Tuning a nanobody against a Limnobacter thioredoxin family protein

A phenylalanine on a loop, neighbored by polar and charged residues, marks the site on this target, a thioredoxin family protein from an unclassified Limnobacter. All structures and outcomes here are computed predictions, untested by experiment.

The target sequence is: MHYELPDWFKQTFLEIPADIQDAQTRGKKLLIFFHLDDCPYCAYLLQENFAQGANREKIESKFDVIAINVRGDLPVNWIDGTVYSEKQLARKLGVFATPAVLVMGPKPEVSKKIMGYKKPAVFMELLGF

The starting nanobody is: EVQLVESGGGLVQPGGSLRLSCAASGSISSNQLMAWYRQAPGKGRELVAGIRSDGRLYYADSVKGRFTISRDNAKNTLYLQMNSLRPEDTAVYYCAFQVRRRSGSPSERYWGQGTLVTVSS

Predicted structure:
């Protein structure tokens, strides 16, 4: 199933500490969406919660969102000071299936990890709504 | 595909200025990230400055207030104005365009050949 990432997702240089700080300047947290090509549940999660509607407005009001492709080769400067490829980072973080969502805290740290597809009510509750 | 050619490097005294240019050719979309990286001898390649398609800017702390990234969309050209240059700015400077895929496909990054900047007496 083909899908498009929402156009409001932040374009990132994958400098994660900088992305966290940038979100903080606007009172927001960084949310990292892990996905890959031909992922039906990625498409469902995106359309149900991120693309439009009330859920999108709630998420956008509190989060900057960036995407990491679990098969991607772009370098990611992670919060431990190490540069990983996108795929290496996904492996390090135990993201073995998509979709997955990480919420980053201000220390910086991984404050929440949501593995796999969740129906909208559950997904929004896990994000704190 | 995108091809990138940097120019404007050279030898300059400390406190001097240089303006780097990066001409892009090929198919260019409005969703591209544009950036300057540098690599000093014996070091890894580091992000210096970037510009998002929506115009938002990024600068590494080491260059804030001294370097200015800009673009000219009519000429498909990315610029880096480097002022108050220091010996530690000596590096090969690379232009990079990152094509962000909105689909599930992995994003791609294209690099230029690099242009040498040497800051010394």
């Amino acid at each position: 199933m083909h899908y498009e990432l929402p156009d409001w997702f932040k374009q990132t240089f994958l400098e994660i500490p900088a992305d966290i700080q940038d979100a903080q300047t606007r009172g927001k947290k960084l949310l990292i969406f892990f996905h890959l090509d031909d992922c039906p549940y990625c498409a469902y999660l995106l359309q149900e919660n991120f693309a439009q509607g009330a859920n999108r407005e709630k998420i956008e009001s509190k989060f900057d969102v960036i995407a990491i492709n679990v098969r991607g080769d772009l370098p990611v400067n992670w919060i431990d000071g190490t540069v990983y490829s996108e795929k290496q980072l996904a492996r390090k973080l135990g993201v073995f299936a998509t979709p997955a969502v990480l919420v980053m805290g201000p220390k910086p740290e991984v404050s929440k990890k949501i593995m796999g597809y969740k129906k909208p009510a559950v997904f929004m509750e896990l994000l704190g709504f | 595909e995108v091809q990138l050619v940097e120019s404007g490097g050279g030898l300059v005294q400390p406190g001097g200025s240089l303006r780097l240019s990066c001409a892009a050719s090929g198919s260019i979309s409005s969703n591209q990230l544009m950036a300057w990286y540098r690599q000093a001898p014996g070091k890894g390649r580091e992000l210096v400055a970037g510009i998002r398609s929506d115009g938002r800017l990024y600068y590494a702390d080491s260059v804030k207030g001294r370097f200015t990234i800009s673009r000219d969309n009519a000429k498909n050209t990315l610029y880096l104005q480097m002022n108050s240059l220091r010996p530690e700015d000596t590096a090969v400077y690379y232009c990079a365009f990152q094509v962000r895929r909105r689909s599930g496909s992995p994003s791609e990054r294209y690099w230029g050949q690099g242009t040498l900047v040497t800051v010394s007496s």

Numbering runs sequentially along each chain, without an antibody scheme. Mutations are always in the binder, and target residues are identified as such. At the start, binder L33, A35, L47 and Y58 surround target F13, while the CDR3 loop reaches target E4, D37 and L74. Each candidate is built on the best design so far, called the reference, and compared with it.

R52 lies against the like-charged target K10, S105 brushes target D37 and N69, and S107 rests on target L74. Is binding preserved with R52->S, S105->Y and S107->H? No, it is predicted to be reduced. Y105 settles against target D37, but S52 and H107 make only glancing contact, and R102 loses its hydrogen bonds to the backbone of target L5. These losses may outweigh any relief of charge repulsion.

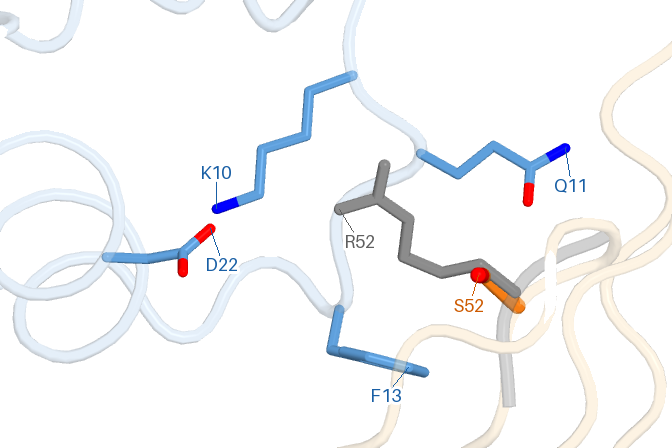
R52->S near target K10, Q11 and F13, with the old side chain gray, the new one orange and target residues blue. Only one of the repeated predictions is pictured each time, with dashes for its possible hydrogen bonds; the text counts only contacts that most of the models share.

L33 in CDR1 sits against target Q11 and F13, I51 grazes that phenylalanine, and S103 skims target Y3, L5 and H35. What happens to binding with L33->N, I51->V and S103->L? Predicted binding falls sharply. The nanobody has no reliable placement, so no new contacts can be read. A polar asparagine beside the aromatic ring is a plausible cause, though it is not tested alone.

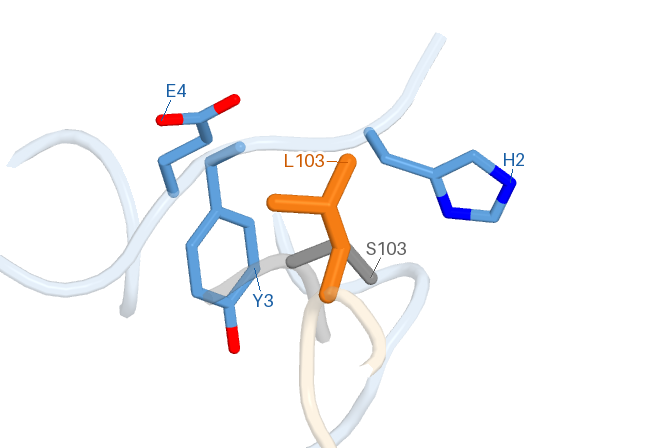
S103->L beside target H2, Y3 and E4.

N31 lightly touches target Q11, R100 hydrogen-bonds to the backbone of target F9 and K10, and the G104 backbone bonds to target D37 and N69. Do N31->S, R100->M and G104->Y improve binding? No, they make modelled binding worse. Y104 leans on target H2 and D37 without glycine's hydrogen bonds, while S31 and M100 hold no lasting contact. Methionine cannot donate arginine's side-chain hydrogen bonds, which may contribute.

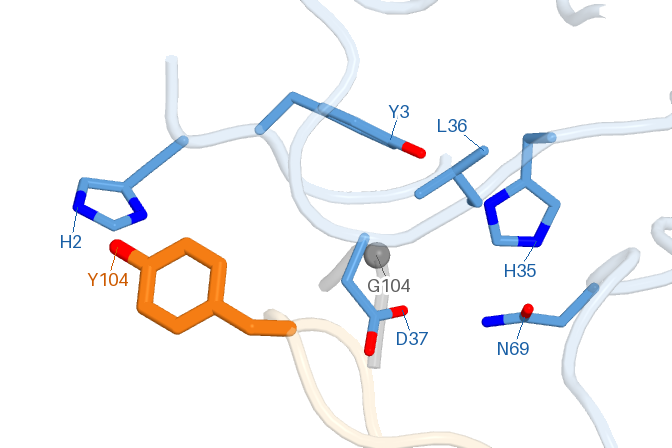
G104->Y among target H2, D37 and N69.

R52 in CDR2 faces target K10, and P106 in CDR3 rests on target N69 and G72. Is binding preserved with R52->L and P106->R? Yes, it is essentially preserved in the prediction, and the reference stays. L52 meets target F13, R106 forms a salt bridge with target D37, and R56 gains one with target D22. The loss of S53's hydrogen bonds to target Q11 and R102's bridge to target E4 may cancel these gains.

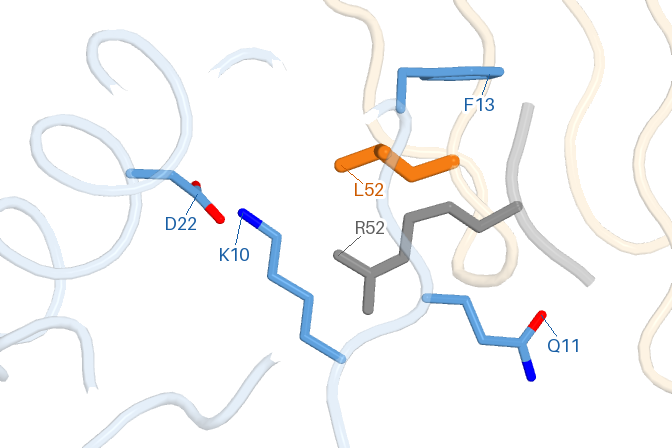
R52->L with target K10, Q11, F13 and D22.

R102 pairs with target E4 and bonds to the backbone of target L5, G104 bonds to target D37 and N69, and N31 and S103 make only faint contact. What happens with N31->Q, R102->M, S103->V and G104->R? Binding is expected to go down. Q31 hydrogen-bonds to target Q11, V103 lies along target Y3 to L5, and R104 bonds to target H2, but M102 hardly engages. Removing that arginine from an acidic stretch may cost more than the additions return.

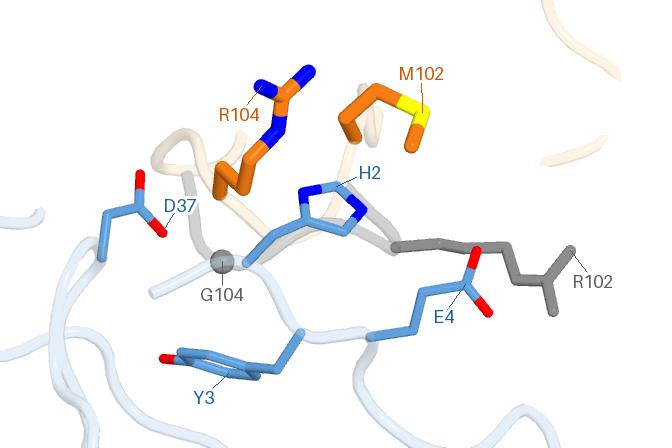
R102->M and G104->R near target H2, E4 and D37, with the old binder overlaid on the new pose.

R52 still adjoins target K10, and Y58 lies against target F13. Do R52->L and Y58->L improve binding? Yes, predicted binding improves, and this candidate becomes the reference. L52 presses on target F13, L58 has no stable contact, and R56 bridges to target D22. Trading a repelled charge for a hydrocarbon beside the ring probably helps. However, R52->L brings no net gain when paired with P106->R, so its companion matters.

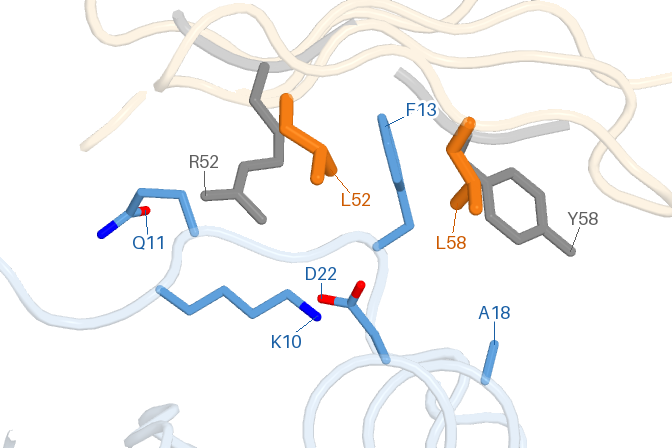
R52->L and Y58->L around target K10, F13, A18 and D22.

L33 now covers target Q11, T12 and F13, S103 hydrogen-bonds to the backbone of target Y3 and E4, and S107 contacts target L74. Is binding preserved with L33->F, S103->T and S107->D? No, computed binding is greatly reduced. F33 touches the same residues as leucine, T103 loses serine's hydrogen bonds, and both D107 and Q98 loosen from target L74. A carboxylate suits that hydrophobic residue poorly, and F33 may be too bulky, but the effects cannot be separated.

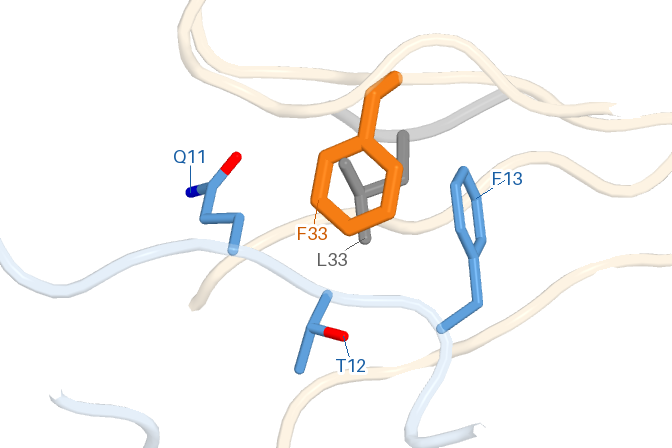
L33->F next to target Q11, T12 and F13.

L33 and, more loosely, G50 touch target F13. R56 pairs with target D22, while R109 bonds to the target F13 backbone and rests on target P75. What happens with L33->F, G50->T, R56->G and R109->K? Binding is predicted to drop steeply, with no dependable bound arrangement. Added bulk may crowd the target's ring, and glycine cannot keep the salt bridge.

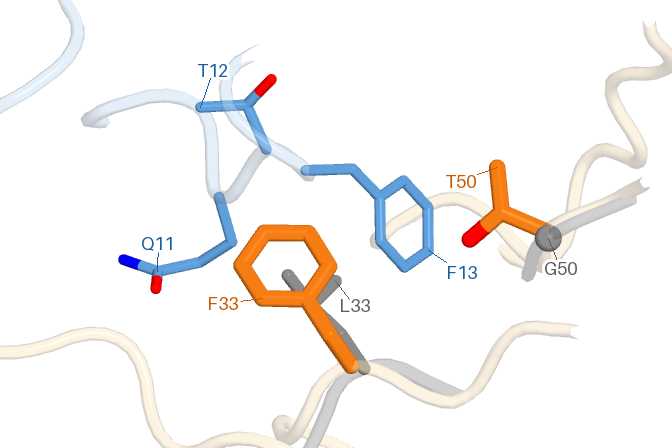
L33->F and G50->T by target Q11, T12 and F13, with the candidate overlaid on the reference pose.

R56 bridges to target D22 but also sits near the positive target K10 and R26, and S107 lies on target L74. Do R56->H and S107->K improve binding? No, modelled binding gets worse. H56 only grazes target D22 and R26, K107 finds no steady partner, and G104 and P106 lose contacts. D54 gains a salt bridge with target K10, apparently too little to offset the lost bridge and the looser CDR3.

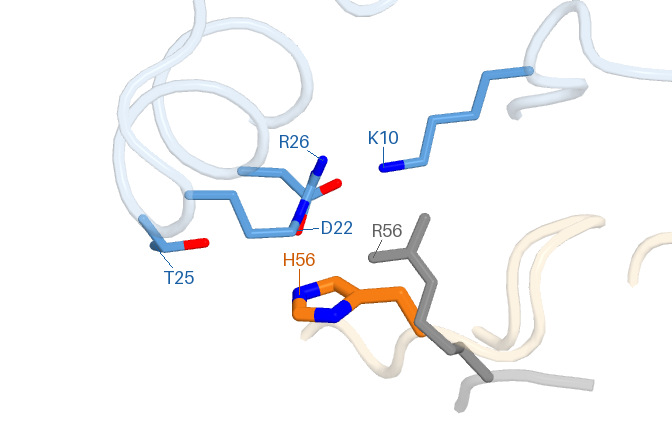
R56->H amid target K10, D22, T25 and R26.

M34 skims target F13. In CDR3, G104 bonds to target D37 and N69, S105 brushes both, and P106 lies on target N69 and G72. Is binding preserved with M34->N, G104->R, S105->N and P106->R? It is preserved and improved in the prediction, and all four enter the reference. N105 lies against target Y3 and hydrogen-bonds to target N69 and the backbone of target Y3 and L5, while R106 pairs with target D37. N34 and R104 make little contact, so the gain plausibly comes from the other two, even as S107 slips off target L74.

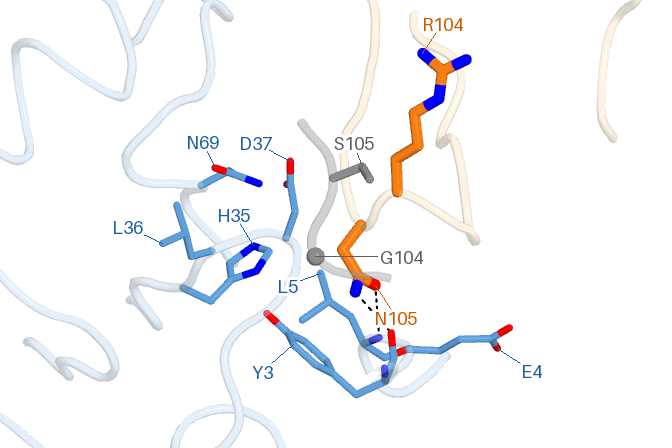
S105->N and G104->R alongside target Y3, L5, D37 and N69.

L33 spans target Q11 to F13, and R102 pairs with target E4. N34 just reaches target F13, as R104 does target D37 and N69. What happens with L33->D, N34->P, R102->Y and R104->Y? Expected binding goes far down. Y104 rests on target D37, but D33 keeps only target F13, Y102 forms no salt bridge, and binder Y37 loses its hydrogen bond to target E15. A charge against the aromatic ring is probably costly, and proline may distort the adjoining backbone.

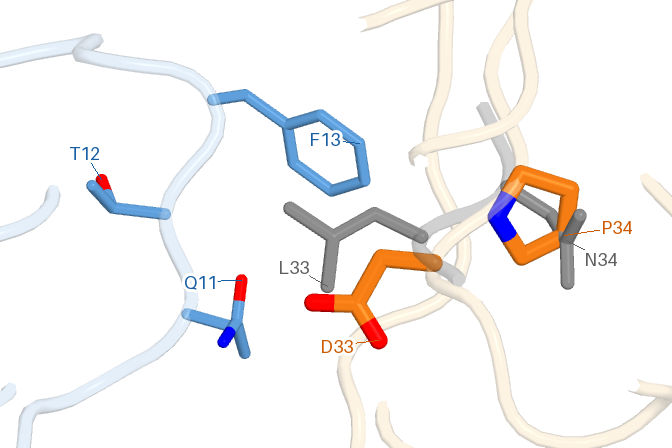
L33->D and N34->P facing target Q11, T12 and F13.

L33 lies across target Q11 to F13, L58 grazes target D22, and S103 now has no steady partner. Do L33->M, L58->Q and S103->R improve binding? Yes, computed binding rises, and all three are carried forward. M33 keeps leucine's partners, Q58 lightly touches target F13, E15 and A18, and R103 brushes target H2, while R102 loses its bridge to target E4. Flexible methionine may fit more snugly, but the contacts do not clearly explain the gain.

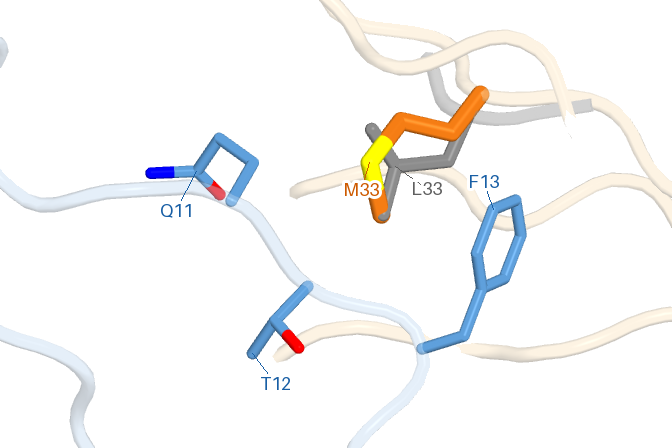
L33->M with target Q11, T12 and F13.

S30 and N31 in CDR1 and D54 in CDR2 have no lasting contact with the target. Is binding preserved with S30->G, N31->I and D54->A? No, it is predicted to be reduced. The replacements make no lasting contact either. Among other shifts, L47 gains contact with target F13 and binder Y37 loses its bond to target E15. The cause is presumably indirect, perhaps a change in loop shape.

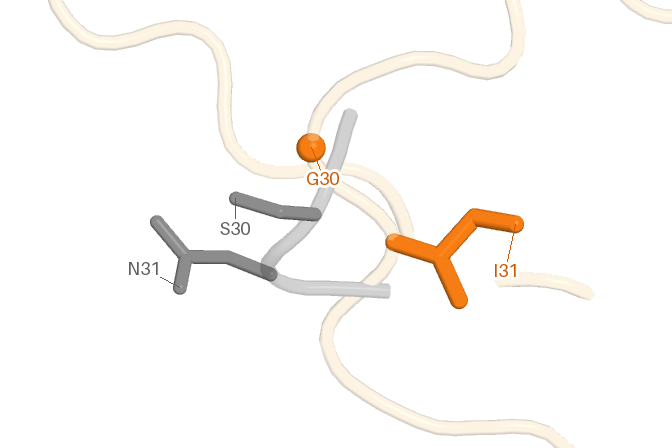
S30->G and N31->I, with the old binder overlaid on the new pose and no target residue near enough to draw.

N31 remains without a steady partner, and E108 only skims target L74. What happens with N31->I and E108->T? Modelled binding goes down. Neither replacement adds a contact. L47 and L52 gain packing, but M33 lets go of target Q11 and T12, and binder Y37 again loses target E15. Because the previous candidate shares N31->I, an unsettled CDR1 is a reasonable but unproven explanation.

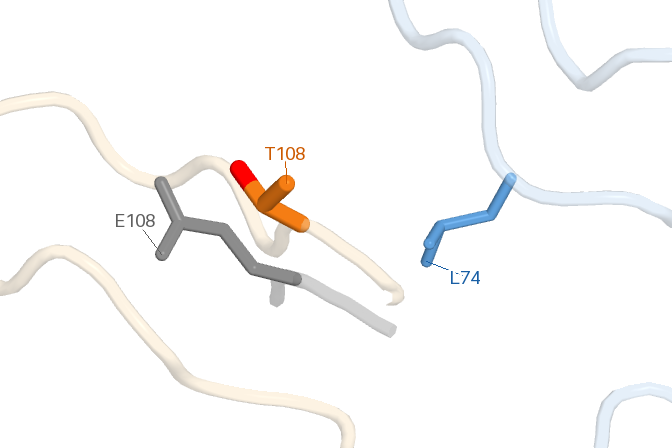
E108->T beside target L74.

Q58 lightly touches target F13, E15 and A18, and R106 forms a salt bridge with target D37. Do Q58->Y and R106->Y improve binding? No, they make predicted binding worse. Y58 settles on target A18, while Y106 makes no stable contact. Losing the charge pair is the simplest explanation, although Y58 may share the blame.

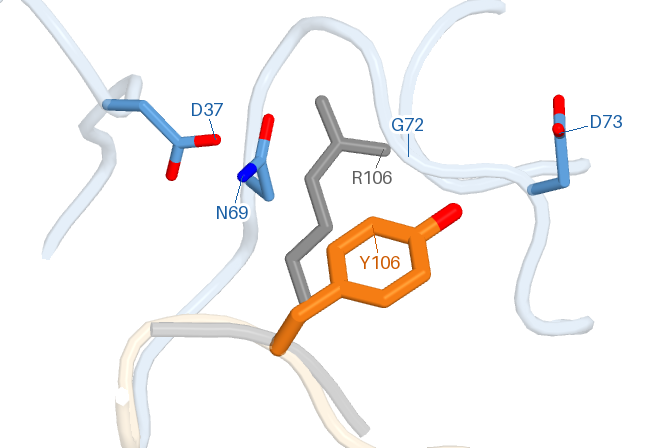
R106->Y near target D37, N69, G72 and D73.

A35 sits against target F13, Q98 bonds to the backbone of target T12, and R56 and R100 pair with target D22 and D7, respectively. Is binding preserved with A35->F, R56->K, Q98->H and R100->S? No, it is predicted to be severely reduced, and no trustworthy complex emerges. Phenylalanine may fill the room that alanine leaves for the target's ring, while serine cannot form a salt bridge.

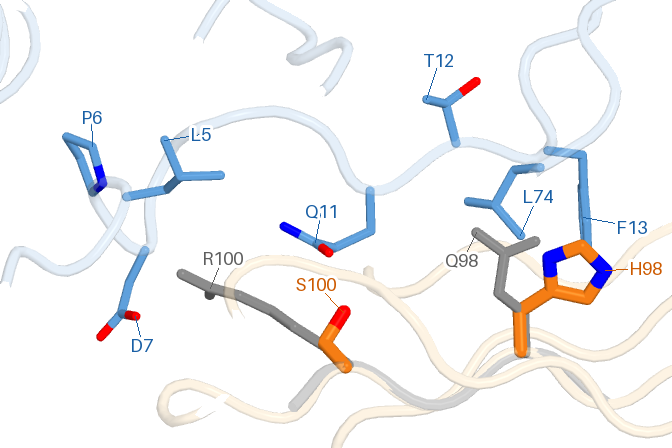
Q98->H and R100->S near target D7, T12, F13 and L74, with the candidate overlaid on the reference pose.

The best design carries L33->M, M34->N, R52->L, Y58->Q (by way of leucine), S103->R, G104->R, S105->N and P106->R. Its predicted binding is far better than that of the start, and its interface is modelled with confidence.

Its sequence is: EVQLVESGGGLVQPGGSLRLSCAASGSISSNQMNAWYRQAPGKGRELVAGILSDGRLQYADSVKGRFTISRDNAKNTLYLQMNSLRPEDTAVYYCAFQVRRRRRNRSERYWGQGTLVTVSS

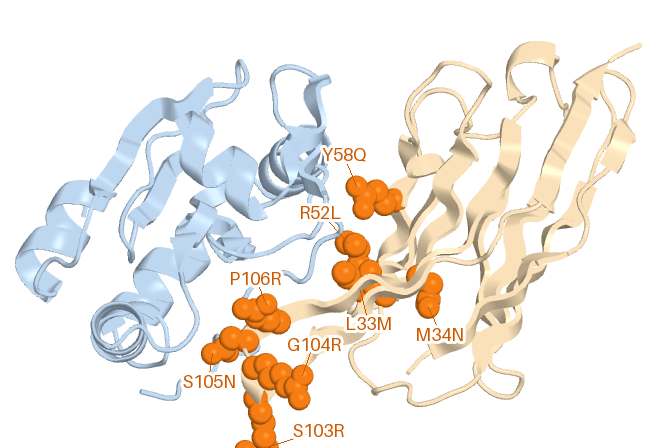
The whole final complex, with the target pale blue, the binder pale orange and side chains that differ from the start as orange spheres.

Since the mutations all come in groups, preferences at single positions are inferences. The predictions favor an aliphatic cradle for target F13, with methionine or leucine at binder position 33, a small alanine at 35 and leucine at 52. Hydrogen bonds surround it, from Q98 and R109 to the backbone of target T12 and F13, and from framework Y37 to target E15, against which L47 also lies. Farther along, the amide at 105 suits the backbone of target Y3 and L5.

The predictions also favor arginines facing the target's acids: R56 at target D22, R100 and R102 at target D7, and R106 at target D37. They disfavor combinations that remove these arginines, put a polar, charged or aromatic residue at 33, or add bulk at 35 or 50. Candidates altered at 31 or 107 also fare worse, so even lightly engaged loop positions call for care.